Q: The target is a bacterial DUF3303 domain-containing protein: MKFMLSWRLHQEKRQAALKGFSEMTAADDAADMGDNIRLIGRWHDVAGGTGVAIFESDDAIAISKWALNWIPVLDAVVTPVLDDEETRALGKTRS

The starting minibinder is: DAVLRRIFKRAILAVIALTTDPEDLDRALAEMREVFDDFRRSGGSEDEYRRALDDIIEGVRRR

In silico complex, binder last:
């Protein structure tokens, strides 16, 4: 099942978070997400202090733990989403 | 190793949460990188690695 994590960095943490994120690698991210979250893509609005991550998971506890690691420095919302193929398939099943 | 990298990321997040001072942040990040690299090179105990990172975090908190 696909989700979008949308975040907004706390105002005073925006520069520190960018610096700290620059010290992390993709391997570090994978270790933190564990086996139950698969990142599809992540985009940063650096100037706005916001961003979105698209990922797959079927483990609500794993998603919550991953988001909780970041809440000292940001507010996050997790929203279920569909890709184009999934959306088209859903639309075809409706009369 | 997944455990080492998870501990490293959590330490970075802790420091980001504690300070907005760029000089304190730069110092802490550089020290954490050295601890991470030394541990991977020498193969020290995980407890020593955690303690070394916790000492860096505590130094930032006292600022």
């Amino acid at each position: 099942m696909k989700f979008m994590l949308s975040w907004r960095l706390h105002q005073e943490k925006r520069q520190a978070a960018l610096k700290g994120f620059s010290e992390m690698t993709a391997a570090d991210d994978a270790a933190d997400m564990g086996d139950n979250i698969r990142l599809i893509g992540r985009w940063h609005d650096v100037a706005g202090g916001t961003g979105v991550a698209i990922f797959e998971s079927d483990d609500a506890i794993a998603i919550s733990k991953w988001a909780l690691n970041w809440i000292p420095v940001l507010d996050a919302v997790v929203t279920p989403v569909l890709d184009d193929e999934e959306t088209r398939a859903l639309g075809k099943t409706r009369s | 190793d997944a455990v080492l990298r998870r501990i490293f990321k959590r330490a970075i997040l802790a420091v980001i949460a504690l300070t907005t001072d760029p000089e304190d942040l730069d110092r802490a990040l550089a020290e954490m990188r050295e601890v991470f690299d030394d541990f991977r090179r020498s193969g020290g105990s995980e407890d020593e690695y955690r303690r070394a990172l916790d000492d860096i975090i505590e130094g930032v908190r006292r600022r």

A: All structures and outcomes here are model predictions, so experiments might show different effects on binding.

Q: How do the binder mutations R5K and R6Y fare in the first round?

A: Together they score below the starting design, which remains the template, the best design so far. Both sit in helix 1, but neither design is placed reliably on the target, so contacts cannot explain the drop.

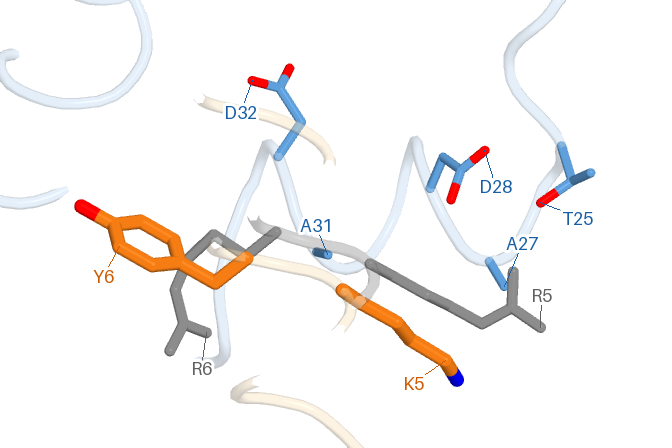
R5K and R6Y near target Asp28, Ala31 and Asp32, with old side chains gray, new ones orange and target residues blue. Each close-up shows one of several predicted models, with close polar atoms joined by dashes; the text goes by what most predictions agree on, which may be fewer bonds.

Q: What about A2R, in the same helix?

A: It scores level with the template and is not kept. How the binder sits on the target is still uncertain.

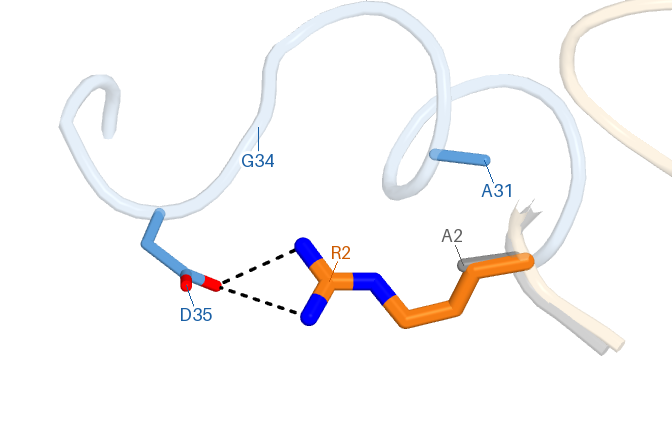
A2R near target Ala31, Gly34 and Asp35.

Q: And L29F, in helix 2?

A: This scores above the template and replaces it. The binder now has a credible docked position, with its Phe29 against target Lys19, Gly20 and Glu23. Glycine has no side chain, so the broad ring probably fills a hollow between the longer residues.

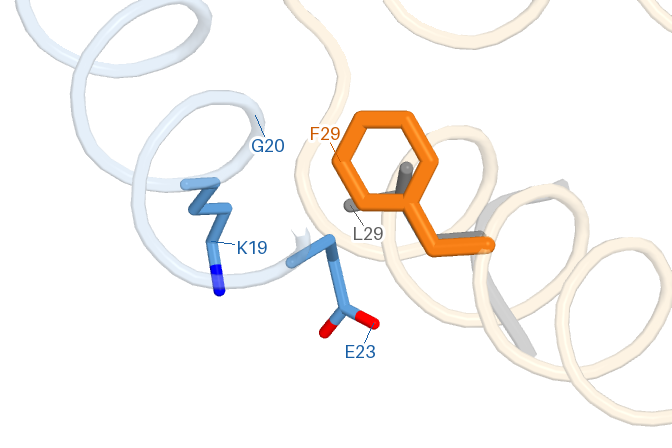
L29F with target Lys19, Gly20 and Glu23.

Q: What comes of A17L in helix 1 with T19S in the loop?

A: The pair scores below the template. Binder Leu17 keeps the backbone hydrogen bond to target Lys13 and reaches Pro72 and Val73, while position 19 still only grazes the target. However, binder Ile12 and Leu13 lose their packing against target Met24, as does binder Arg10 against Asn69, suggesting that the helix shifts.

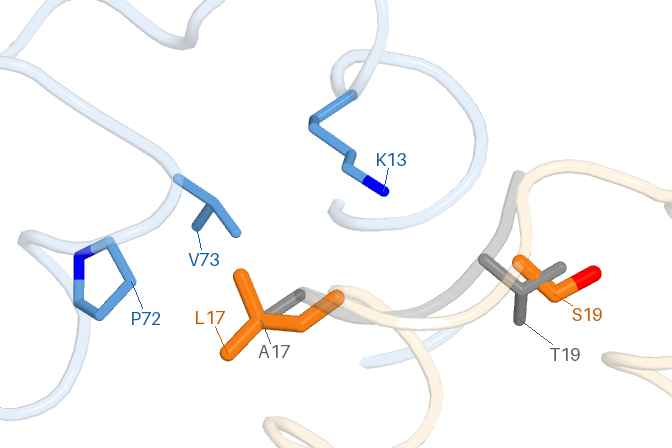
A17L and T19S with target Lys13, Pro72 and Val73.

Q: How about R5M with I12L?

A: They score far below the template, and the docking becomes unreliable. In the template, binder Arg5 forms a salt bridge with target Asp28, and binder Ile12 rests on target Gly20 and Met24. Losing the polar partner, reshaping the hydrophobic contact or both could be responsible.

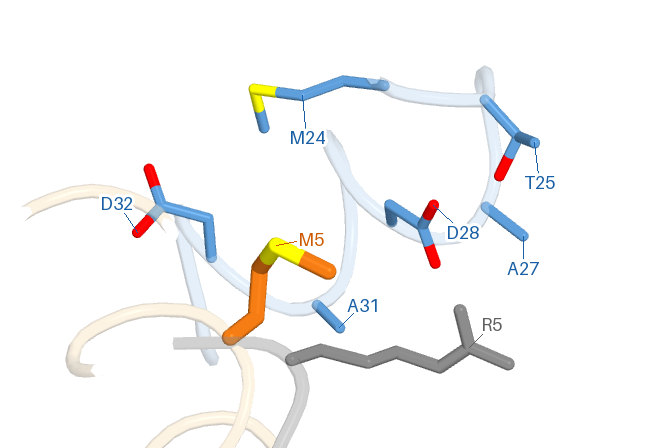
R5M near target Ala27, Asp28 and Ala31.

Q: What if A2R returns alongside R5H?

A: That combination scores above the template, and both mutations carry forward. Where binder Ala2 only brushed target Ala31, Arg2 forms a salt bridge with target Asp35. Binder His5 stays against target Ala27 and Asp28, trading the salt bridge for a hydrogen bond. Binder Lys9 and Thr20 also gain packing. This round cannot divide the credit.

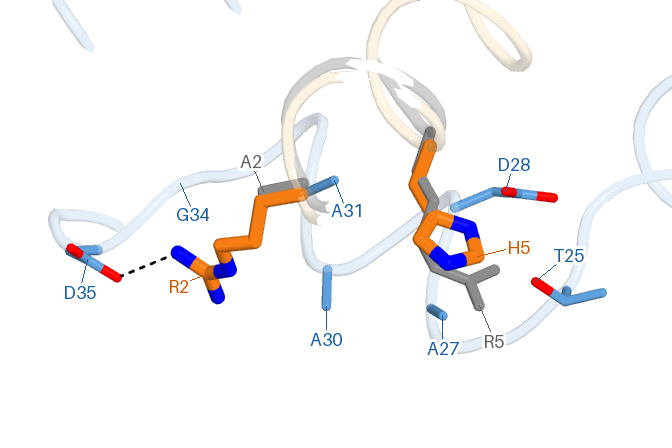
R5H and A2R with target Ala27, Asp28, Ala31 and Asp35.

Q: What do I16Q and L25W do?

A: The design scores far below the template and has no dependable placement. Binder Ile16 had covered target Ala16, Ala17 and Val73, while binder Leu25 in helix 2 met target Ala16 and Lys19. Polar glutamine may suit that greasy patch poorly, or tryptophan may be too bulky.

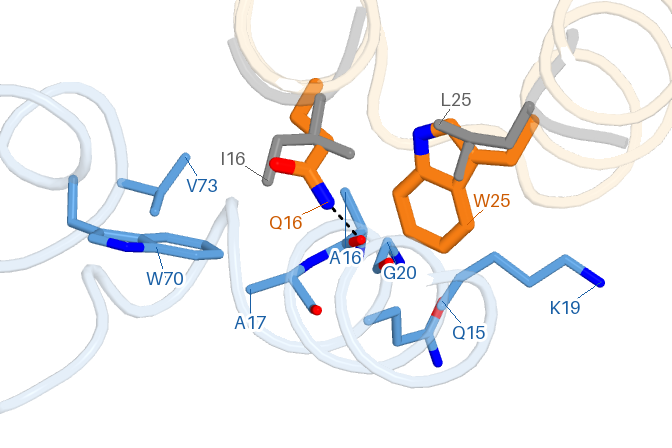
I16Q and L25W near target Ala16, Ala17, Lys19 and Val73.

Q: And L13M, in helix 1?

A: It scores on a par with the template, which stays. Binder Met13 touches target Met24 and Trp70 as leucine did, but gives up Asn69. Some contacts from binder Lys9 and Thr20 also go, at no evident cost.

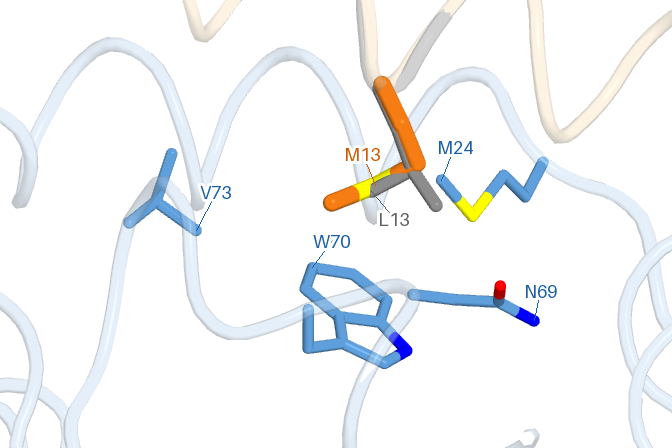
L13M with target Met24, Asn69 and Trp70.

Q: Suppose L13M comes with T20N?

A: Then the design scores above the template and takes its place. In the binder's loop, Thr20 simply leaned on target Lys13, whereas Asn20 adds hydrogen bonds to that lysine and to the backbone of target Glu12. Since L13M alone made little difference, the asparagine's amide probably supplies the gain.

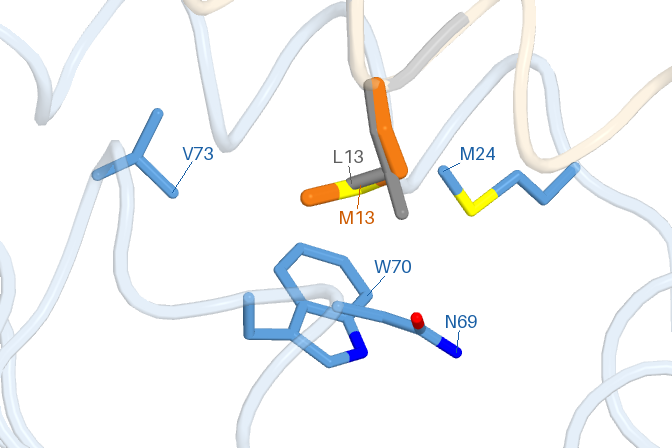
L13M beside target Met24, Asn69, Trp70 and Val73.

Q: What happens with E31Q and S42E?

A: They score about even with the template and are left behind. Neither helix 2 position makes lasting contact with the target, before or after, which fits the result.

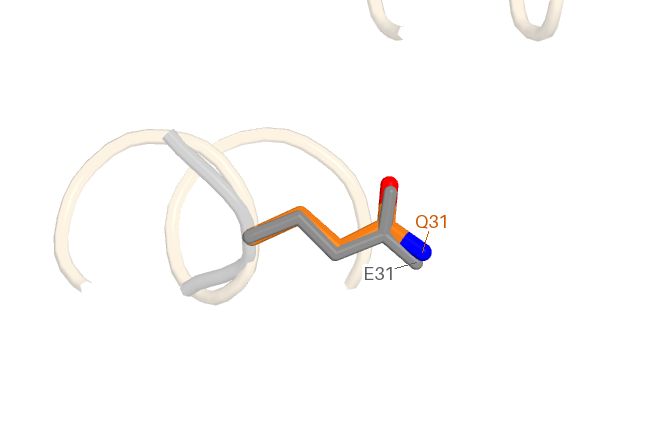
E31Q, with no target residue near enough to draw.

Q: How does F29E fare?

A: It scores far below the template, with no trustworthy docking. The binder loses the ring lying over target Lys19, Gly20 and Glu23, and the new negative charge may repel Glu23.

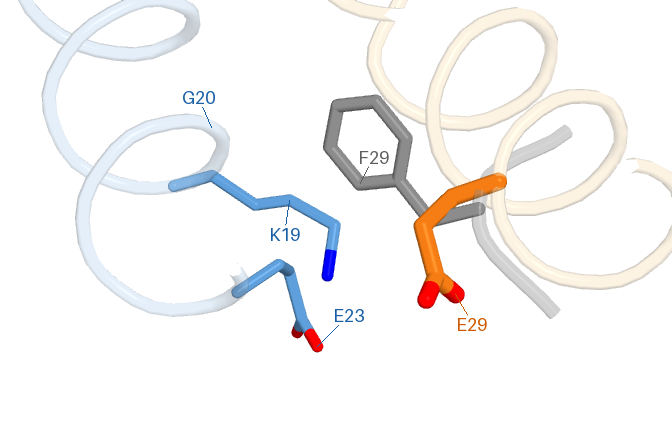
F29E near target Lys19, Gly20 and Glu23.

Q: And R10K together with F29R?

A: This round also scores far below the template, and the placement is again uncertain. Binder Arg10 had made a salt bridge with target Asp32 and a hydrogen bond with Asn69, which lysine may not reproduce. Loss of the binder's Phe29 ring is a plausible cause too, but the effects are not separated.

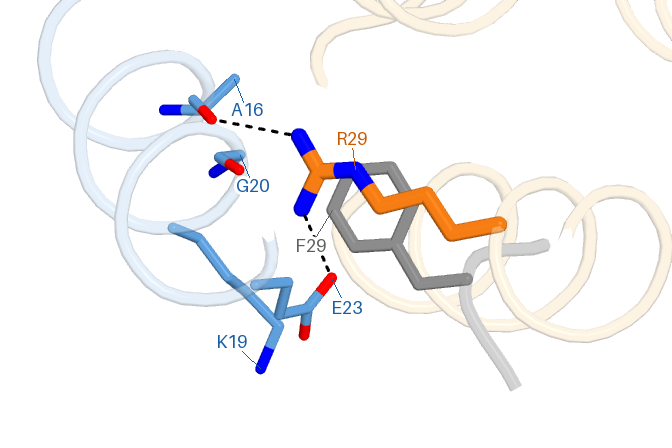
F29R near target Ala16, Lys19, Gly20 and Glu23.

Q: What about F8Y and M13I, both in helix 1?

A: They score below the template. Binder Phe8 had little contact, while Tyr8 hydrogen-bonds to target Glu23 and lies against Asp28. Binder Ile13 keeps target Trp70 but exchanges Met24 for Asn69. Elsewhere, binder Arg33 gains a salt bridge, Arg10 loses its own and Asn20 loses packing. An added hydrogen bond evidently does not guarantee a net gain.

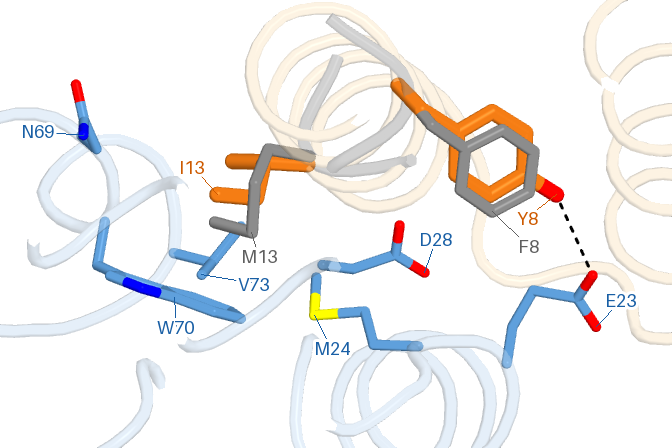
M13I and F8Y with target Glu23, Met24, Asp28, Asn69 and Trp70.

Q: What does the reversal H5R show?

A: Arginine scores below the template's histidine. It still contacts target Ala27 and Asp28 and restores the salt bridge to Asp28, but binder Arg10 loses its hydrogen bond to target Asn69. The more compact histidine may let helix 1 sit better.

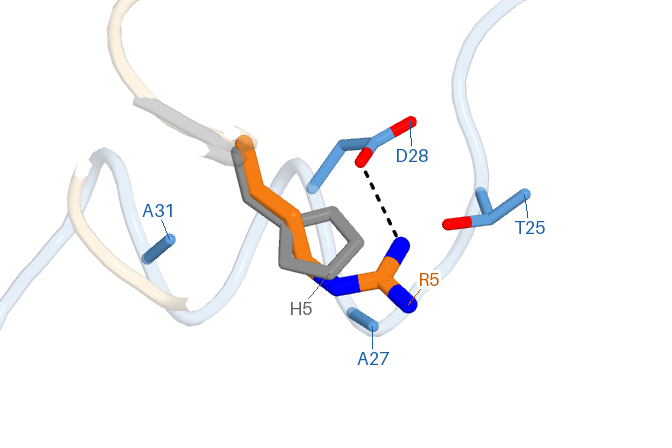
H5R with target Ala27 and Asp28.

Q: And D26W, in helix 2?

A: The result scores far below the template. Binder Asp26 formed a salt bridge with target Lys19, whereas tryptophan finds no stable partner. The hydrogen bond from binder Arg10 to target Asn69 also disappears. Complementary charge appears to matter more here than hydrophobic bulk.

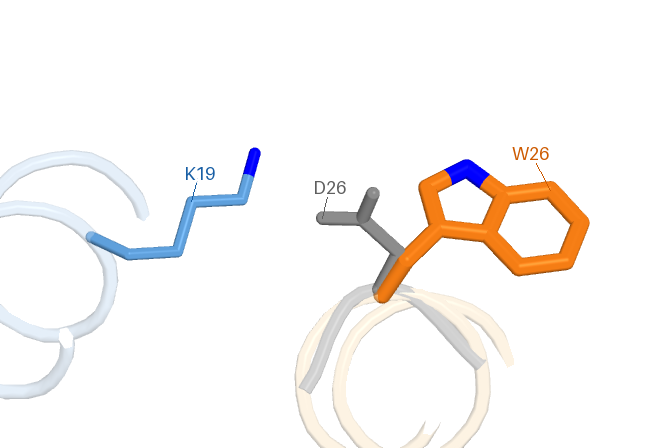
D26W near target Lys19.

Q: How does I12T compare?

A: It scores far below the template. Binder Thr12 still meets target Gly20 and Met24 but no longer Glu23, while binder Phe8 and Arg33 gain contacts with target Asp28. A smaller, more polar side chain probably covers this patch less well, though the contacts alone hardly explain so large a drop.

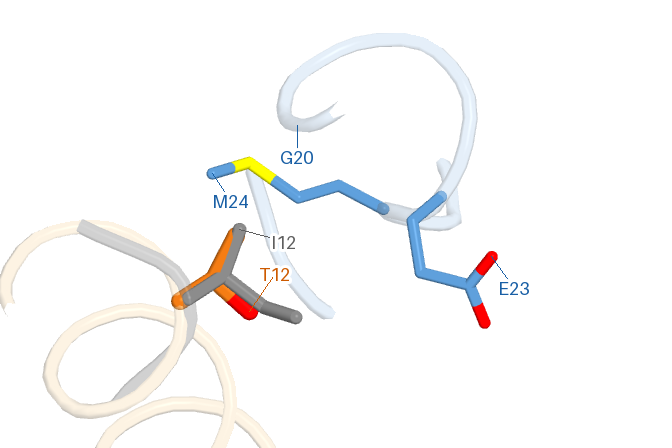
I12T with target Gly20, Glu23 and Met24.

Q: What about K9A, in helix 1?

A: It scores above the template and is kept. Binder Lys9 had touched target Met24 and Trp70 and formed a salt bridge with Asp32, while Ala9 touches only target Asp28. Binder Phe8 now rests against Asp28 too, and binder Arg33 forms a salt bridge with it. Removing a long side chain may let the helices settle more comfortably, even though binder Arg10 loses its bridge to target Asp32 and binder Met13 leaves target Met24.

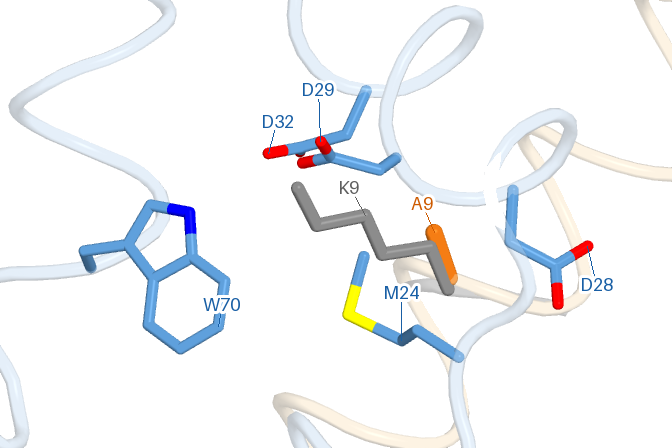
K9A with target Met24, Asp28, Asp32 and Trp70.

Q: Which design is best overall?

A: The one carrying A2R, R5H, K9A, L13M, T20N and L29F. It scores far above the start and has a confidently predicted interface.

Its sequence is: DRVLHRIFARAIMAVIALTNDPEDLDRAFAEMREVFDDFRRSGGSEDEYRRALDDIIEGVRRR

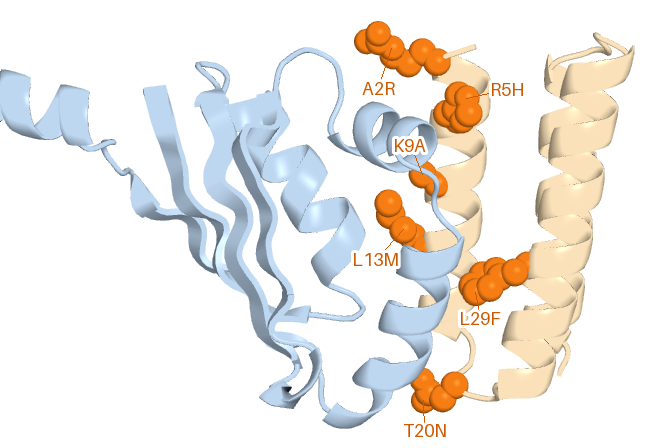
The whole final complex, with the target pale blue, the binder pale orange and side chains that differ from the start as orange spheres.

Q: What does this target want from a binder?

A: The predictions favor a hydrophobic face covering the target from Ala16 to Met24. The clearest cases are the binder's aromatic Phe29 and aliphatic Ile12, both over target Gly20. Binder Ile16 and Leu25 extend that face, though they are only tested together. Leucine or methionine at binder position 13 suits target Trp70, and small alanine is preferred to lysine at position 9.

Around this core, they favor matched polar partners: binder Asp26 for target Lys19, binder Asn20 for target Lys13, and binder His5 for target Asp28. Binder Arg2 reaches target Asp35, and binder Arg33 pairs with target Glu23 and Asp28, although neither has a demonstrated benefit of its own.

For predicted binding, the things to avoid are a charge at binder position 29, a small polar residue at 12 and a bulky aromatic in place of the acid at 26. New contacts that come at the expense of existing ones also deserve caution.